# Designing a minibinder against a Kurthia comFC-like protein

The target is the late competence protein comFC-like protein from Kurthia.

Target sequence: MRCLLCDRVVEKIETWTGLFSRRQKWTTCASCMAKFERVSEQAYEGIRTIYVYNEAMRDWLHRLKFSQDAIIAHVFADEIKKLCSHYKKAVIVPIPMHPAKKRARTFAHMDVLLEAAGVRYTHLLEKTTTDTQSQKSRVERENSATLFTRNAIQLRKDTHLVLVDDIVTTGTTIRHAHEVLKRDGFTHIEVLVFISARK

Starting minibinder: MSRPERYLRRQERYLELFREQLRVYRLILAFFRANFGPDSFGYQYFRDEYRETLRQYRFLRRFYIAYRRNLRRQQ

Computed backbone of the complex, before any changes:
């Protein structure tokens, strides 16, 4: 087995142990994992966060988004699955990719993380950006009624939704997404974001 | 070797590992089907293991194909 982050050999897999151990397909060594820092307290009202945006986390996120090293999506896959399993019966709703990022990528990185974790998710939101929208000023885009619109998927309005995203800085994107779903009549919306940017 | 090429080779190593694991799971499933039937605990357990490994293989393969295609366009 090789570490997902540093690619050093962590331990050799015995043939029979490897065949029957599904949890040993992906491994990250203890020294790499020790560099990640969990939040000590929640910094954003109404948003549950797990990790601090430190140097190690910034590097991991950059490798995931831009360096085409997609297998590192599995570094936190078991933890993401465990976090999402606490919301049994809830529908996991990822924030869709920002339009500017879509030109550089085939895949939304939040979808990649959920798929690596084996977590079912449902997109309820789509971007609102069009060629006409792209001509608006920065202030106009930020002050538009929504950055997102509802898609055609119908769910009962008492369905428990969990909005998920990779990182929160100001909370603006998540606030807009929450407001779109609230206006559509959903009454039970929780927010889970993996990384908290401090300051 | 360039960093993009190293990442591509790393993905290829994992894809080869998954193909080997899937082949072994098919042998295990054939054994349990023949000796205990498809409703046995052993068959269903290893079928779930096979399905999860196949899911991970297909995910990585899809990303690998897209990544390789993007590298070719930059050349």
């Amino acid at each position: 087995m090789r570490c997902l982050l540093c690619d050093r050999v962590v331990e050799k897999i015995e043939t029979w142990t490897g065949l029957f151990s599904r949890r040993q397909k992906w491994t990250t060594c203890a020294s790499c994992m020790a560099k990640f820092e969990r939040v000590s307290e929640q910094a954003y009202e109404g948003i549950r966060t797990i990790y601090v945006y430190n140097e190690a986390m910034r590097d991991w996120l950059h490798r995931l988004k831009f360096s085409q090293d997609a297998i590192i999506a599995h570094v936190f896959a078991d933890e993401i699955k465990k976090l999402c399993s606490h919301y049994k019966k809830a529908v996991i709703v990822p924030i869709p990719m920002h339009p500017a990022k879509k030109r550089a990528r085939t895949f939304a990185h939040m979808d990649v993380l959920l798929e690596a974790a084996g977590v079912r998710y449902t997109h309820l939101l789509e971007k609102t950006t069009t060629d006409t929208q792209s001509q608006k000023s920065r202030v106009e885009r930020e002050n538009s009624a929504t950055l997102f619109t509802r898609n055609a998927i119908q769910l009962r309005k008492d369905t428990h939704l969990v909005l998920v995203d990779d990182i929160v800085t100001t909370g603006t994107t998540i606030r807009h997404a929450h407001e779109v779903l609230k206006r559509d009549g959903f009454t039970h919306i929780e927010v889970l974001v993996f990384i908290s940017a401090r300051k | 070797m360039s960093r993009p090429e190293r990442y591509l080779r790393r993905q290829e190593r994992y894809l080869e590992l998954f193909r080997e694991q899937l082949r072994v799971y098919r042998l295990i499933l054939a054994f349990f089907r023949a000796n205990f039937g498809p409703d046995s605990f052993g068959y269903q357990y290893f079928r779930d293991e096979y399905r999860e490994t196949l899911r991970q293989y297909r995910f990585l393969r899809r990303f690998y194909i897209a990544y390789r295609r993007n590298l070719r366009r930059q050349q």

Every structure and outcome here comes from a predictive model, and no binding was measured.

## F46Y

F46Y is predicted to be tolerated, with no gain, so the starting sequence remains the working design. Binder F46, in the second helix, rests against target F20. Tyrosine loses that contact, but binder V24 moves in against F20, which may compensate.

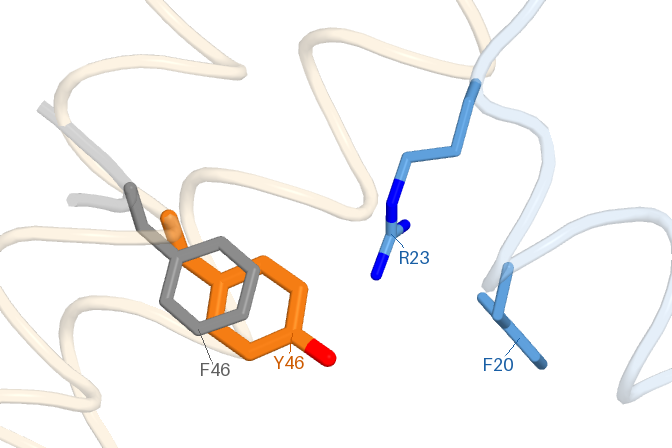
F46Y near target F20 and R23, with the old side chain in gray, the new one in orange and target residues in blue. Dashes in these pictures mark polar contacts in a single prediction; the description keeps to bonds found in a majority of the models.

## Q11Y

The Q11Y variant is expected to be a stronger binder and becomes the working design. In the first helix, glutamine only grazes target Q68, D69 and I71. Tyrosine lies against I71 and hydrogen bonds to the backbone of Q68 and A70, so its greasy ring and polar tip both appear useful. Binder R10 also gains a salt bridge to target D7, and binder N70 meets target Q68.

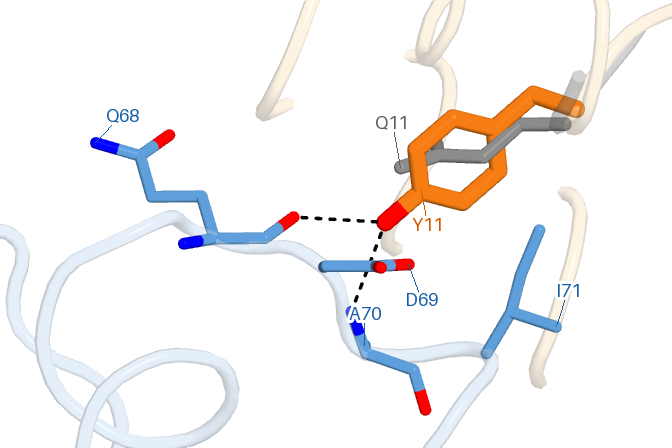
Q11Y with target Q68, D69, A70 and I71.

## R13N

R13N leaves predicted binding essentially unchanged and is not kept. Binder R13 forms a salt bridge with target D7 but also sits near the positively charged target R2. Asparagine engages neither, so the lost attraction and relieved repulsion may cancel.

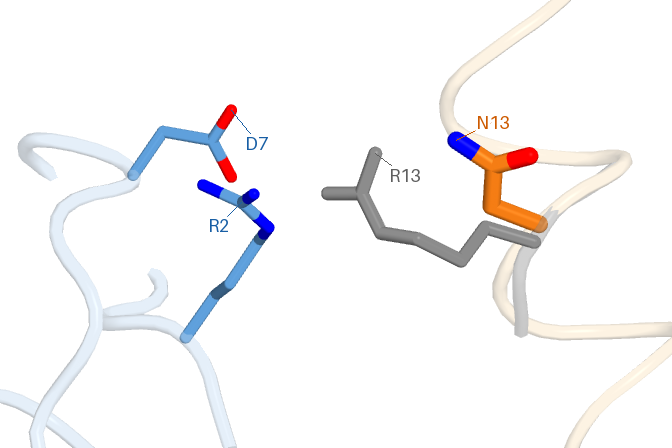
R13N with target R2 and D7.

## F59L

F59L is predicted to be advantageous and joins the working design. The phenylalanine, in the second helix, spreads across target A70, H74, V112, E115 and A116, whereas leucine touches just E115 and A116. A smaller footprint does not itself explain the gain, though a compact hydrophobic side chain may fit here more comfortably.

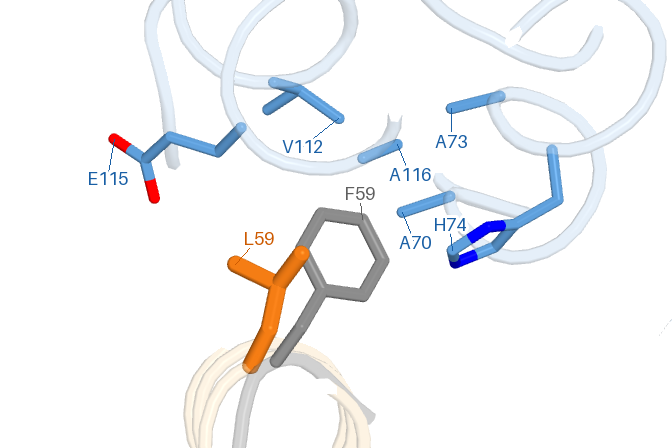
F59L with target A70, A73, H74, V112, E115 and A116.

## L60H

The model expects L60H to be a weaker binder, so leucine stays. Binder L60 sits against target I71. Histidine keeps that contact, reaches A70 and hydrogen bonds to H74, while binder Q21 and Y25 pick up target R22. However, binder T53 leaves target K25, and binder R62 loses its salt bridge to target E115. Those losses, or the cost of burying a polar ring, may outweigh the additions.

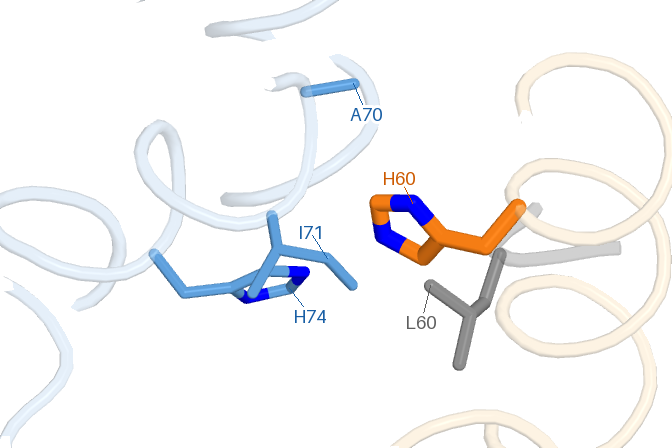
L60H with target A70, I71 and H74.

## E16R

Reversing a charge with E16R is predicted to be tolerated, without benefit, and is not adopted. Neither side chain engages the target from this first-helix position. Binder R10 slips off target I71, at no evident cost.

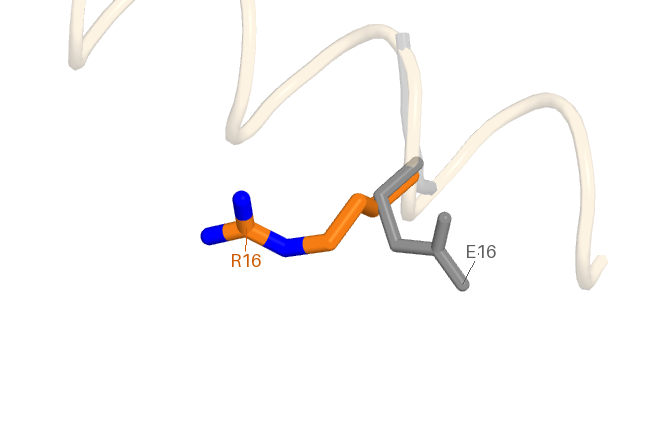
E16R, with no target residue close enough to draw.

## R73K

With R73K, predicted binding holds level, and the working design is unchanged. Near the binder's C-terminus, arginine only brushes target A104, and lysine finds no lasting partner. A new contact between binder Y45 and target S21 brings no apparent gain.

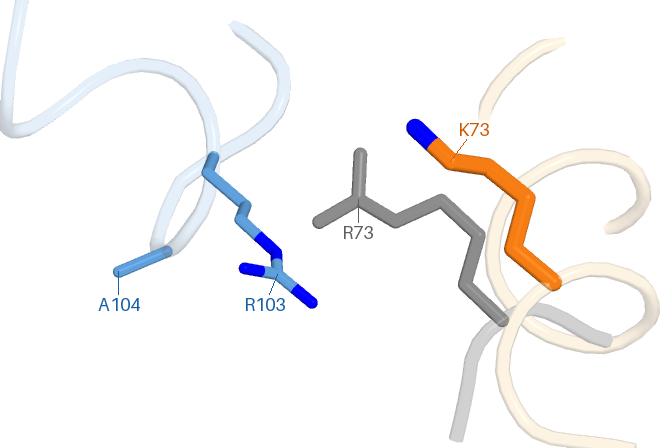
R73K with target R103 and A104.

## Y14F

Y14F is predicted to impair binding, and tyrosine is retained. Either ring lies against target W26 and I71, and the only contact lost is a distant one between binder N70 and target Q68. The hydroxyl seems to matter, although these contacts do not show why.

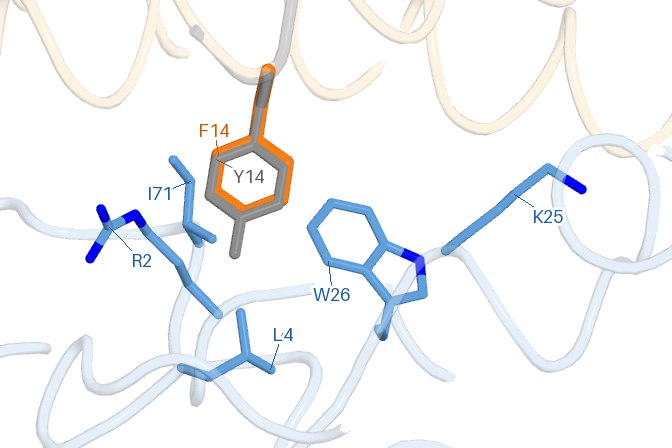
Y14F with target R2, L4, K25, W26 and I71.

## L59Q

L59Q is predicted to be severely damaging and is dropped. Binder L59 nestles against target E115 and A116, but with glutamine the model cannot place the binder reliably. Since phenylalanine and leucine both support a complex, the site probably needs a nonpolar side chain.

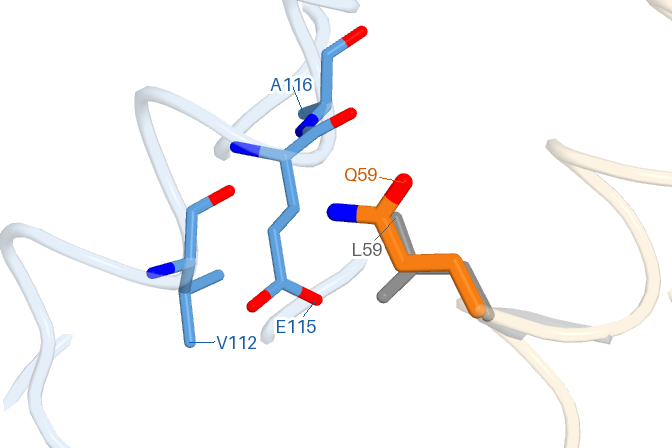
L59Q laid onto the earlier design's pose, with target V112, E115 and A116.

## E49A

E49A makes no real difference to predicted binding and is set aside. The second-helix glutamate hydrogen bonds to the backbone of target R22, while alanine simply touches that residue. The bond appears dispensable, perhaps because water competes for it.

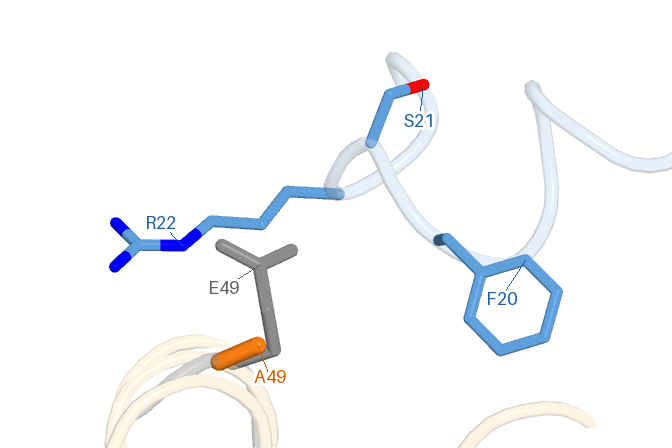
E49A with target F20, S21 and R22.

## R10E

The R10E variant is expected to be a far weaker binder, so arginine stays. Binder R10 forms salt bridges with target D7 and D69, hydrogen bonds to the L4 backbone and lies along L4 and I71. Glutamate leaves the model without a dependable binding arrangement. Although target R63 is nearby, the aspartates seem to dominate this site and would repel another acid.

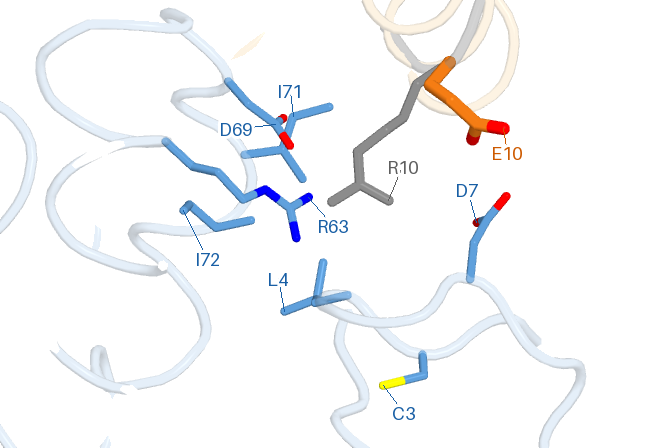
R10E laid onto the earlier design's pose, with target C3, L4, D7, R63, D69, I71 and I72.

## R55T

R55T is predicted to be damaging and is not carried forward. From the second helix, arginine hydrogen bonds to the backbone of target E115. Threonine, probably too short to span the gap, loses touch with the target, and binder N70 also parts from target Q68.

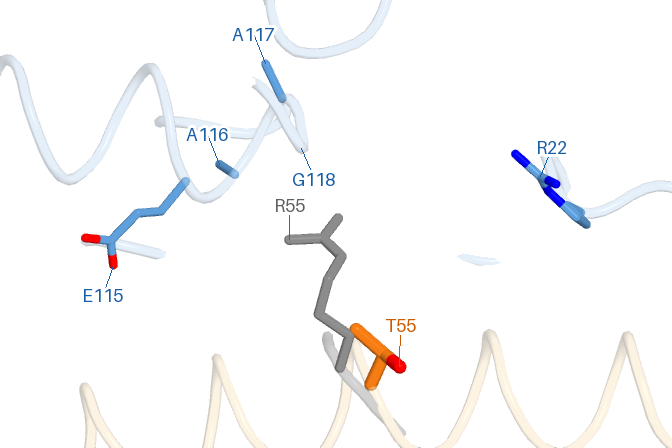
R55T with target R22, E115, A116, A117 and G118.

## Y7L

Y7L is predicted to improve binding and enters the working design. Near the start of the first helix, tyrosine leans on target S67 and D69, while leucine keeps only D69. The contacts offer no clear explanation, but leucine may fit more easily beside this loop or better stabilize the binder's helix.

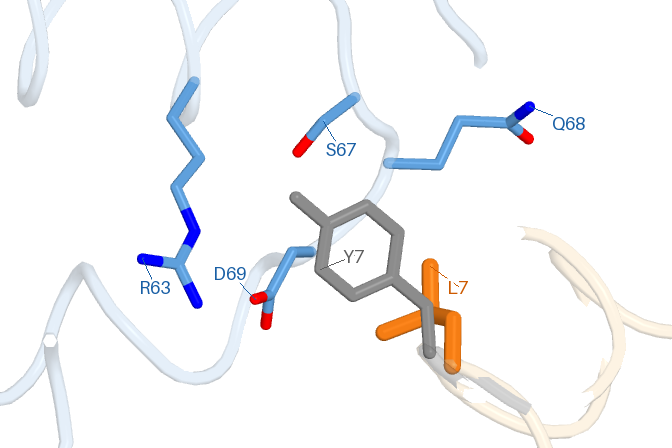
Y7L with target R63, S67, Q68 and D69.

## F63H

The model predicts that F63H is tolerated but no better, so phenylalanine remains. Both rings touch target A70, F107 and V112, suggesting that a flat shape serves here even when more polar. Binder A66 loses target F107, and binder N70 trades its hydrogen bond to target T106 for simple contact.

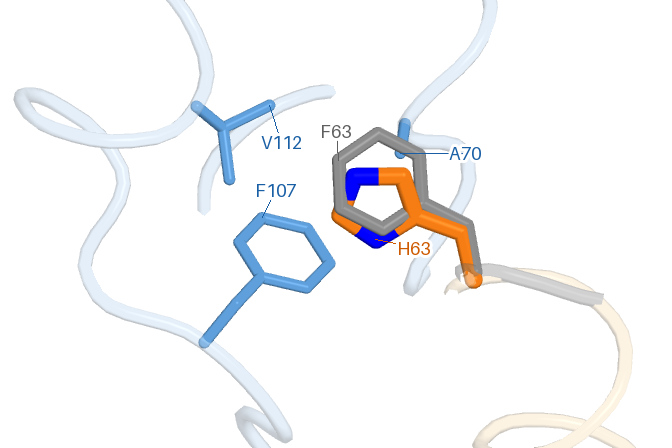
F63H with target A70, F107 and V112.

## L17Q

L17Q is expected to bind about as well as the working design and is not kept. Neither leucine nor glutamine holds a contact with the target, which probably explains why this first-helix position accepts a polar substitution.

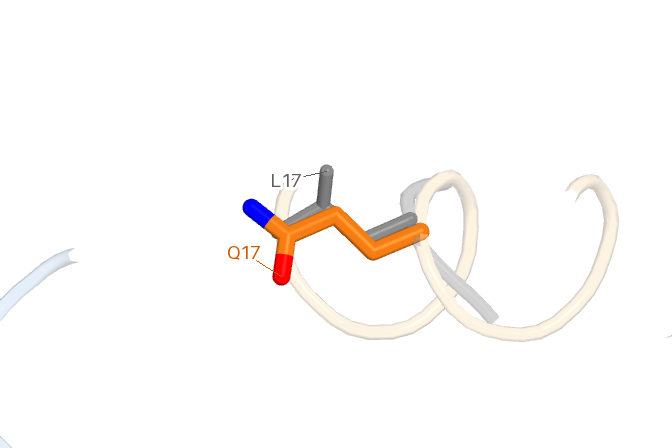
L17Q, with no target residue close enough to draw.

## Y25F

Y25F is predicted to be neutral and is not adopted. Binder Y25 only skims target K25, and phenylalanine makes no persistent contact, so the hydroxyl seems to contribute little here.

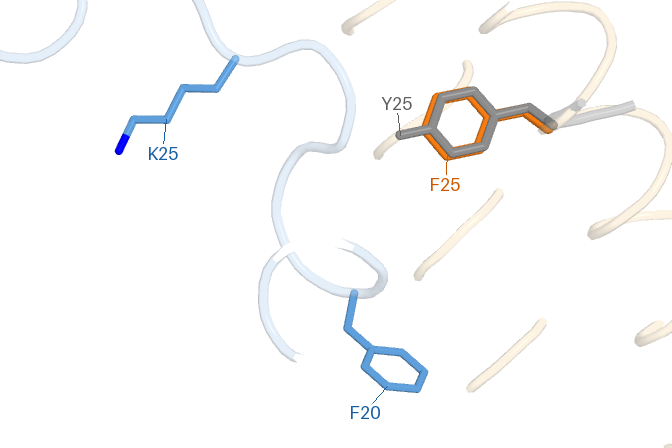
Y25F with target F20 and K25.

## The final design

The best design combines Y7L/Q11Y/F59L. It is expected to be a much stronger binder than the starting sequence, and its interface is modelled with confidence.

Final sequence: MSRPERLLRRYERYLELFREQLRVYRLILAFFRANFGPDSFGYQYFRDEYRETLRQYRLLRRFYIAYRRNLRRQQ

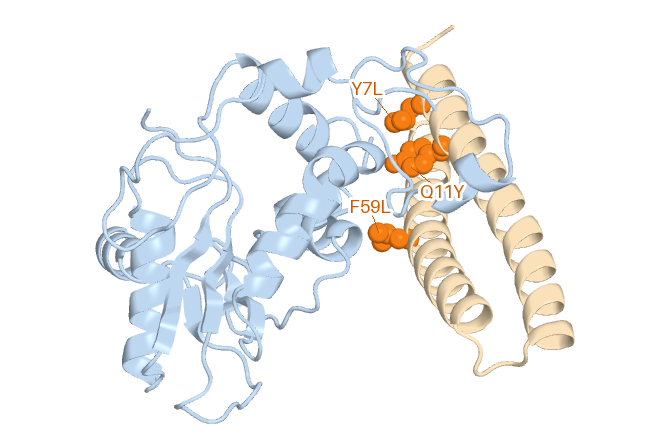
The final complex, with the target in pale blue, the binder in pale orange and the side chains that differ from the start as orange spheres.

## What this target wants from a binder

On the binder's first helix, the predictions favor arginine at position 10, between target D7 and D69, and tyrosines at 11 and 14, against target I71. Both tyrosines hydrogen bond to the target backbone in the final model: Y11 to Q68 and A70, and Y14 to R2, which may explain its advantage over phenylalanine. At position 7, leucine is preferred to tyrosine.

On the second helix, they favor leucine at 59, beside target E115, and at 60, against target I71, plus a long hydrogen bond donor such as arginine at 55 to reach the E115 backbone. Position 63 accepts either phenylalanine or histidine against target A70, F107 and V112. Binder F18, Q56, R62 and N70 also contact the target, but were never varied.

The changes predicted to hurt, and so to avoid, are above all an acid at binder position 10 or a polar side chain like glutamine at 59, followed by histidine at 60, a short residue at 55 and loss of the hydroxyl at 14. The substitutions tried at 13, 16, 17, 25, 46, 49 and 73 matter little. Across these predictions, a well-suited side chain appears to count for more than extra contacts.